Mutating a nanobody against a bacterial CoA-binding protein

The starting design was a 112-residue nanobody (VHH) that sat on a patch made mostly of loops on its target, a bacterial CoA-binding protein. All structures and outcomes here were computed predictions, not laboratory measurements.

Target sequence: MPRGNNQKSPSSWSNPGLIREILEESRTVAVVGLSDKTFRPSHDVARFLIEHGYHVVGVNPNVDEILGAICYPTLAEVPEPIDVVCVFRRPEAVDAVVSEVIRLKIPYLWLQIGVVDEAAAQRAHEAGVKVVMNRCMKLELERQ

Starting nanobody: EVQLVESGGGLVQAGGSLRLSCVASGITVGGADLAWYRQPPGNERDWVATIYRGRAYYADSVKGRFTVSRDNAKNTLYLQMNSLEPEDTATYYCWDEDFEIWGQGTLVTVSS

Predicted complex (target, then binder):
Amino acid sequence: MPRGNNQKSPSSWSNPGLIREILEESRTVAVVGLSDKTFRPSHDVARFLIEHGYHVVGVNPNVDEILGAICYPTLAEVPEPIDVVCVFRRPEAVDAVVSEVIRLKIPYLWLQIGVVDEAAAQRAHEAGVKVVMNRCMKLELERQ
Amino acid sequence: EVQLVESGGGLVQAGGSLRLSCVASGITVGGADLAWYRQPPGNERDWVATIYRGRAYYADSVKGRFTVSRDNAKNTLYLQMNSLEPEDTATYYCWDEDFEIWGQGTLVTVSS
């Protein structure tokens, strides 16, 4: 049985089938790093998701509500089931979010554009979390 | 461990100037998205300014009077405050959104 090229590139975290699965199957999206500042990409993406029917909750310890979405200080304090965690953090802060996602048994992790931590993504994957990395939920939804 | 330490606060007369410092450890200021907030006495914390992706953003109340800058060699974020008004009286805090860490604050009192 031939074992040709076995791709283990960063693009393995951008499987089109998984992207479609997350976008179609998720209702509740927890946006880690949701900001009330309009110049932040998290604000624009959250607005788009809300306008397209997703139930968005935010993780932001400084604000109680953004764009009508309730904000919680931590992911663990969200009092409802979460389908996907959408992360707007510098790469150095991703590993801590992965630990919470694993502990809370959240099925999907979406690391936004520029949010790249290969080791953290691999750890989430090995724990059974389905991971998309370095993609924008808004942009991918527009392509559907 | 990420830590942020503010300094440079004090008593200043209206119309005066003051420069606040936020020294970071555990992160590199040049790659961080950092903000200044302030808490006036008896009030909630208000956003003042943010440096994001190398660009500075300001609340309307301070635009034109306050300037953020960085010194990467000293791993320090600055807030230059000019034309200070009594309404600028507050404890000023440095904030890192990614690690969700506050500094301890530095008090600025602007007398009339």

Numbering runs sequentially along each chain, with no antibody scheme. The nanobody's CDR2 gathered around target Phe39, helped by framework Trp47. Its acidic CDR3 formed salt bridges with target Arg40, Arg89 and Arg90, while its Trp95 and Trp102 rested against the target loop carrying Pro61 and Asn62. Each candidate was built from and compared with the reference, meaning the best design up to that point. All mutations were in the nanobody.

The first candidate combined D96T and F99Y in CDR3. Asp96 had formed a salt bridge with target Arg90, and Phe99 had lain against target Arg90, Glu92 and Ala93. The pair was expected to hurt binding and was dropped. No reliable pose emerged. Losing the charge pair was a plausible cause, though the added tyrosine hydroxyl could also have contributed.

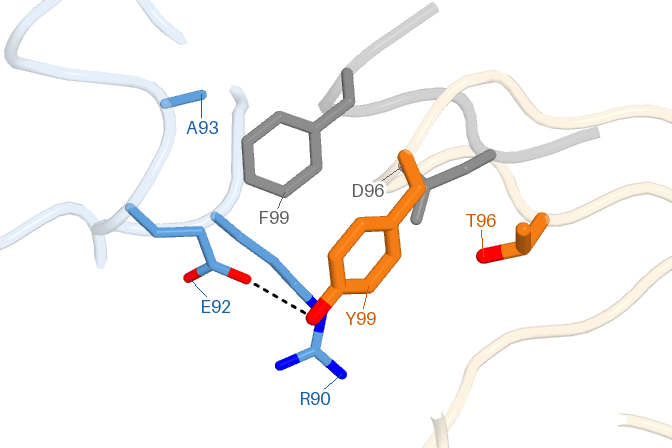
D96T and F99Y near target Arg90, Glu92 and Ala93, with old side chains in gray, new ones in orange and target residues in blue. Only one of the repeated predictions is pictured each time, with dashes for its possible hydrogen bonds; the text goes by what most predictions agree on, which may be fewer bonds.

Next, T50R replaced a small CDR2 residue that touched target Phe39. This was expected to hurt, and Thr50 stayed. The arginine's contacts could not be established, but a long, positive side chain probably fitted poorly so near target Lys37 and Arg40.

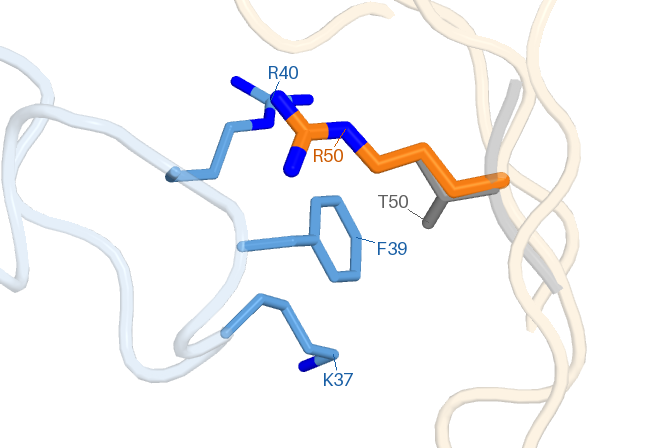
T50R overlaid on the reference pose, beside target Lys37, Phe39 and Arg40.

Another candidate paired T50Q with Y52I. Both original CDR2 residues touched target Phe39, and Tyr52 also reached target Arg40 and Pro41. Together the mutations were expected to hurt, so neither was kept. The binding geometry was uncertain. Isoleucine may have covered this surface less well than a flat ring, but its effect could not be separated from the glutamine's.

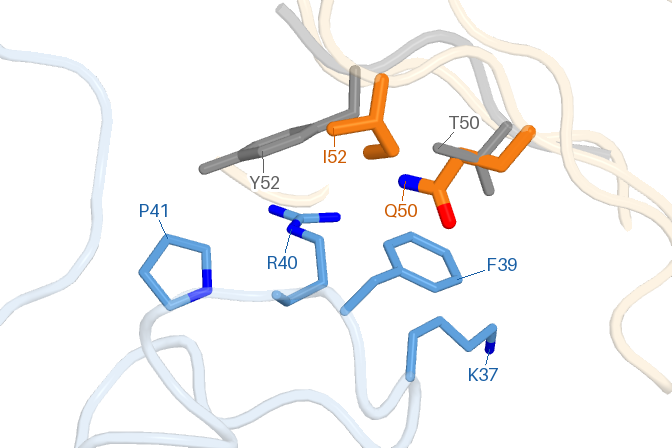
T50Q and Y52I with target Lys37, Phe39, Arg40 and Pro41.

In CDR1, G31E put an acid where glycine had only grazed target Arg90. It was expected to make little difference, and the reference stood. The model gave no dependable placement for the glutamate, and so no evidence that it had found the nearby arginine.

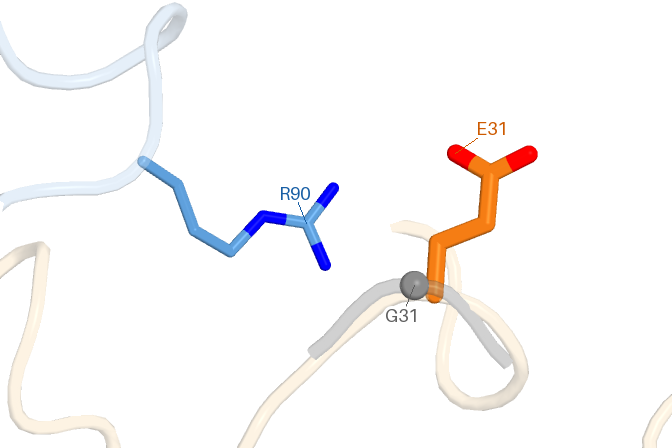
G31E beside target Arg90.

F99G and E100W were then tried together in CDR3. Phe99 had covered target Arg90, Glu92 and Ala93, while Glu100 had touched target Pro61 and formed a salt bridge with target Arg89. This combination was expected to help, and it became the reference. Trp100 spread across target Val32, Val59, Asn60, Pro61 and Arg89, whereas Gly99 only brushed target Arg89 and Arg90. The indole probably suited the nonpolar surface offered by the valines, the proline and the arginine's carbon chain. Glycine may have given the loop room to adjust, although this candidate did not separate the two effects.

Contacts shifted elsewhere too. Nanobody Asp33 gained a salt bridge to target Arg40 as nanobody Glu97 lost its own, and nanobody Tyr37 gained a hydrogen bond to target Lys37. The nanobody's Trp95 and Asp98 stopped packing against target Pro61 and Arg89, respectively.

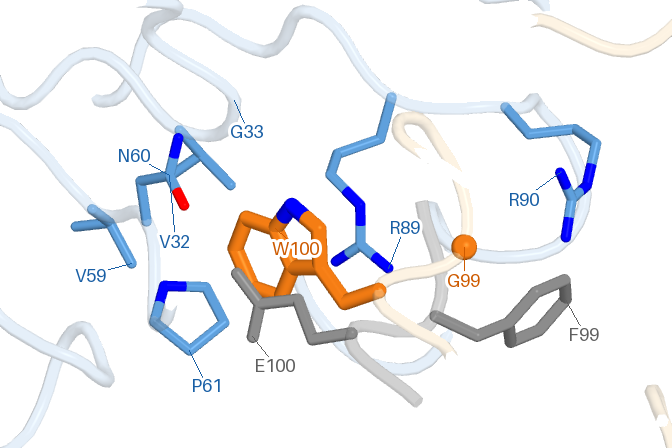
F99G and E100W with target Val32, Val59, Asn60, Pro61, Arg89 and Arg90.

On that background, Y52N exchanged the CDR2 ring lying against target Phe39, Arg40 and Pro41 for a small amide. It was expected to hurt badly and was discarded. The complex could not be modelled with confidence, but asparagine was presumably too small and polar to replace the ring's broad packing surface.

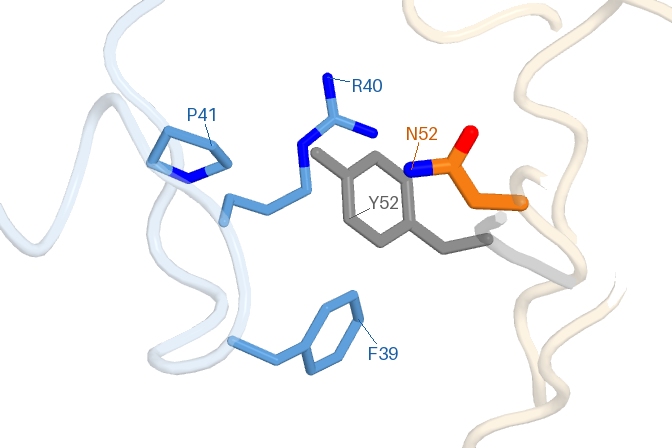
Y52N facing target Phe39, Arg40 and Pro41.

The following candidate carried Y52D and W100I, changing both the tyrosine beside target Phe39 and the tryptophan on the patch around target Val32, Val59 and Pro61. These were expected to hurt severely, and both aromatic residues were retained. There was no trustworthy pose to inspect. Packing was probably lost at both sites, in unknown proportions.

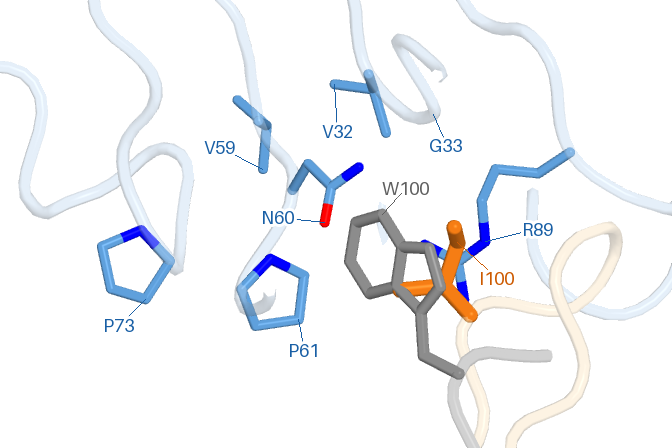
W100I among target Val32, Val59, Asn60, Pro61 and Arg89.

D33A trimmed the CDR1 aspartate that lay against target Arg40 and formed a salt bridge with it. The mutation was expected to help and was carried forward. Ala33 made only light contact with that arginine, but nanobody Glu97 regained its salt bridge to it and added a hydrogen bond to target Ser35, despite approaching the like-charged target Asp36. One reading was that two acids had competed for one arginine, and that removing Asp33 freed it for the better-placed partner.

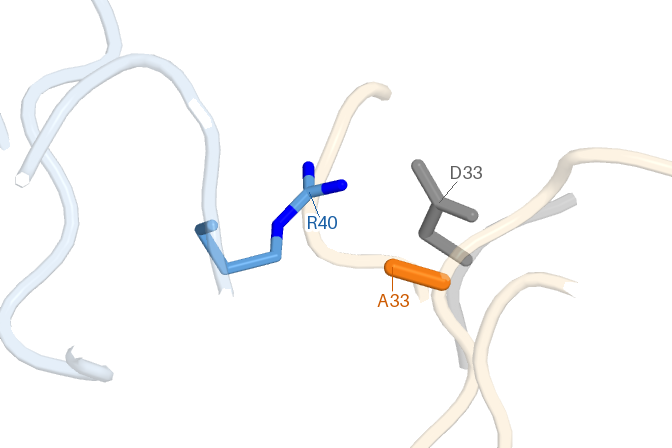
D33A next to target Arg40.

E97T and D98E altered neighbouring CDR3 acids. Glu97 had held target Ser35 and Arg40. Asp98 had also paired with target Arg40, made backbone hydrogen bonds with target Arg89 and Arg90, and leaned on the latter. The double mutation was expected to hurt greatly, leaving the reference unchanged. Its contacts were unresolved. Threonine removed a charge and glutamate lengthened a closely engaged side chain, and either could have upset the network.

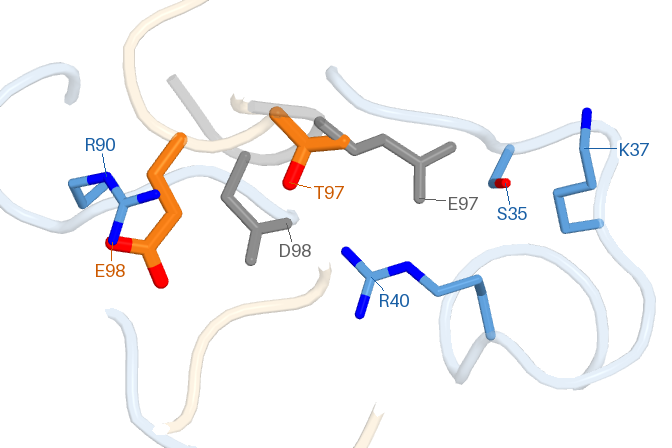
E97T and D98E superimposed on the reference pose, with target Ser35, Lys37, Arg40 and Arg90.

Then came I27L in CDR1 with Y57V in CDR2. Ile27 had touched target Arg90, and Tyr57 had touched target Phe39. Expected to help, the pair joined the reference. Leu27 kept the same partner, while Val57 reached target Lys37 as well as Phe39. Nanobody Thr50 switched from target Phe39 to Lys37, nanobody Arg55 settled against target Phe39, and nanobody Trp95 returned to target Pro61. The nanobody's Tyr37 lost its hydrogen bond to target Lys37, and its Trp100 lost contact with target Asn60. The smaller valine may have let CDR2 seat differently, but neither mutation was tested alone.

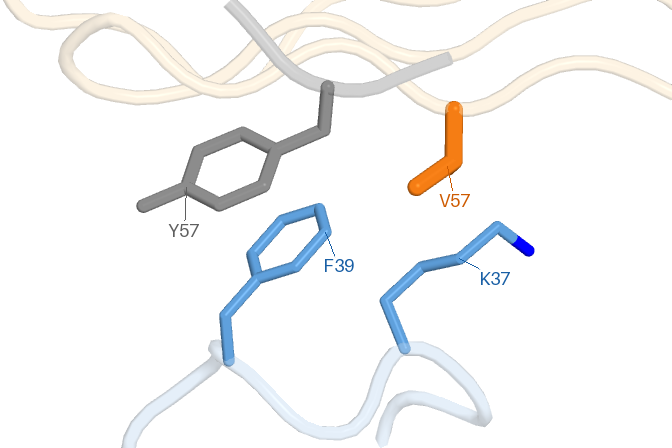
Y57V alongside target Lys37 and Phe39.

Y52F removed just the hydroxyl from the ring that met target Phe39, Arg40 and Pro41. Predicted binding stayed about the same, so tyrosine remained. Phenylalanine kept all of those contacts. Set beside the asparagine result, this suggested that the ring mattered and the hydroxyl was dispensable.

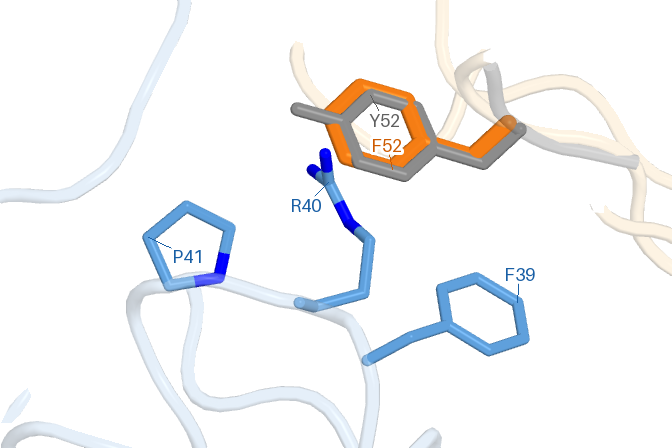
Y52F against target Phe39, Arg40 and Pro41.

W100E restored the original glutamate in place of the tryptophan covering target Val32, Val59, Pro61 and Arg89. The reversal was expected to hurt and was not adopted. Glu100 still touched the proline and arginine and recovered its salt bridge, but it no longer reached the valines. This isolated position 100 and implied that covering the nonpolar patch was worth more than the charge pair.

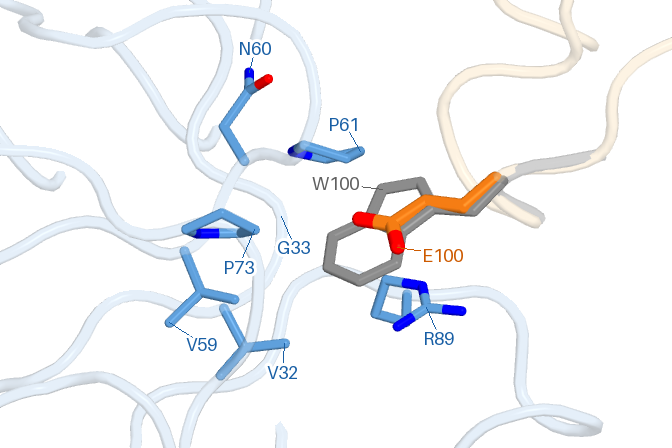
W100E with target Val32, Val59, Pro61 and Arg89.

Y52F was tried again, now with A56T. Tyr52 lay against target Phe39, Arg40 and Pro41, whereas Ala56, also in CDR2, had no consistent target contact. The combination was expected neither to help nor to hurt, and it was set aside. Phe52 preserved the ring's contacts and Thr56 found no steady partner, which probably explained the indifference. Nanobody Thr50 regained contact with target Phe39, to no evident benefit.

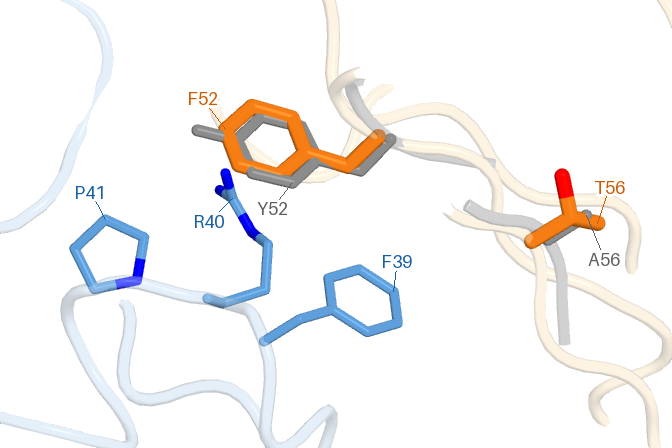
Y52F and A56T, shown with target Phe39, Arg40 and Pro41.

D98S and G99A changed the middle of CDR3. Asp98 had linked target Arg40, Arg89 and Arg90, and Gly99 by now made a backbone hydrogen bond to target Arg89. These mutations were expected to hurt substantially, and both were left behind. No convincing pose was found. Serine could not supply the salt bridge, and alanine might have crowded or stiffened the loop, so the blame could not be assigned.

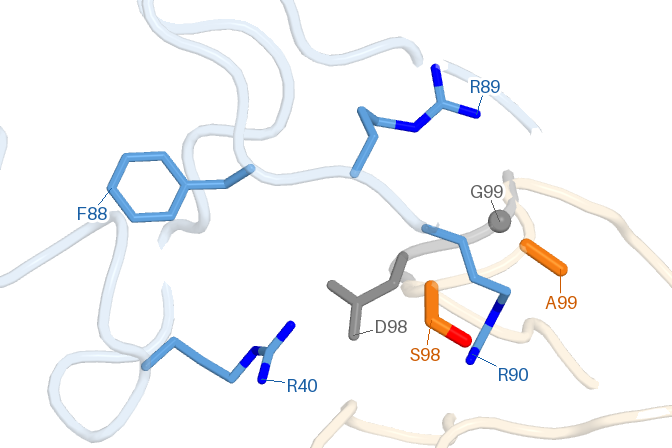
D98S and G99A placed on the reference pose, near target Arg40, Phe88, Arg89 and Arg90.

D96S, on its own, replaced the CDR3 aspartate paired with target Arg90. It was expected to hurt by a wide margin, so Asp96 was kept. Although the serine could not be placed reliably, the result pointed to a need for negative charge here, in keeping with the earlier candidate containing D96T.

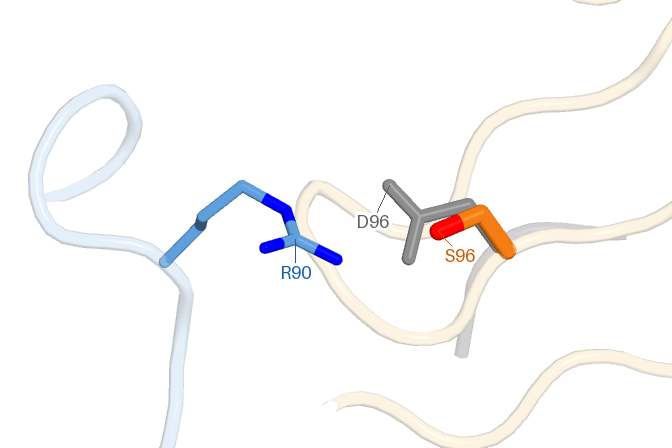
D96S mapped onto the reference pose beside target Arg90.

The best design overall carried I27L, D33A, Y57V, F99G and E100W. It was predicted to bind far better than the starting nanobody, and its interface was modelled with confidence.

Final nanobody: EVQLVESGGGLVQAGGSLRLSCVASGLTVGGAALAWYRQPPGNERDWVATIYRGRAVYADSVKGRFTVSRDNAKNTLYLQMNSLEPEDTATYYCWDEDGWIWGQGTLVTVSS

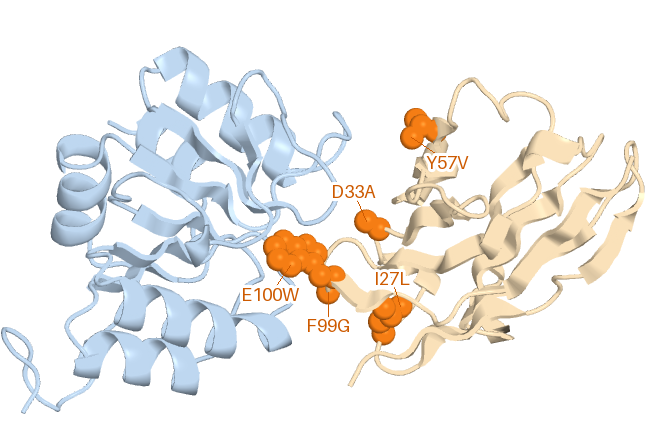
The whole final complex, with the target in pale blue, the nanobody in pale orange and side chains that differ from the start as orange spheres.

Taken together, the predictions favored a binder with an acidic CDR3 stretch and aromatic packing at two sites. In the nanobody, Asp96 paired with target Arg90, and Glu97 and Asp98 paired with target Arg40, while Asp98 and Gly99 made backbone hydrogen bonds to the target's Arg89 and Arg90 segment. Of these residues, only Asp96 was tested alone. Nanobody position 52 called for an aromatic ring, tyrosine or phenylalanine, against target Phe39, Arg40 and Pro41. Position 100 did best with tryptophan over target Val32, Val59, Pro61 and Arg89.

Around that core, the predictions preferred alanine to aspartate at nanobody position 33, and favored Leu27 and Val57 as a pair. They argued against small polar residues at 52, arginine at 50, and disturbing the run from Asp96 to Gly99. Even on this arginine-rich site, extra negative charge was no general remedy: an acid brought no predicted gain at 31 and was the poorer choice at both 33 and 100.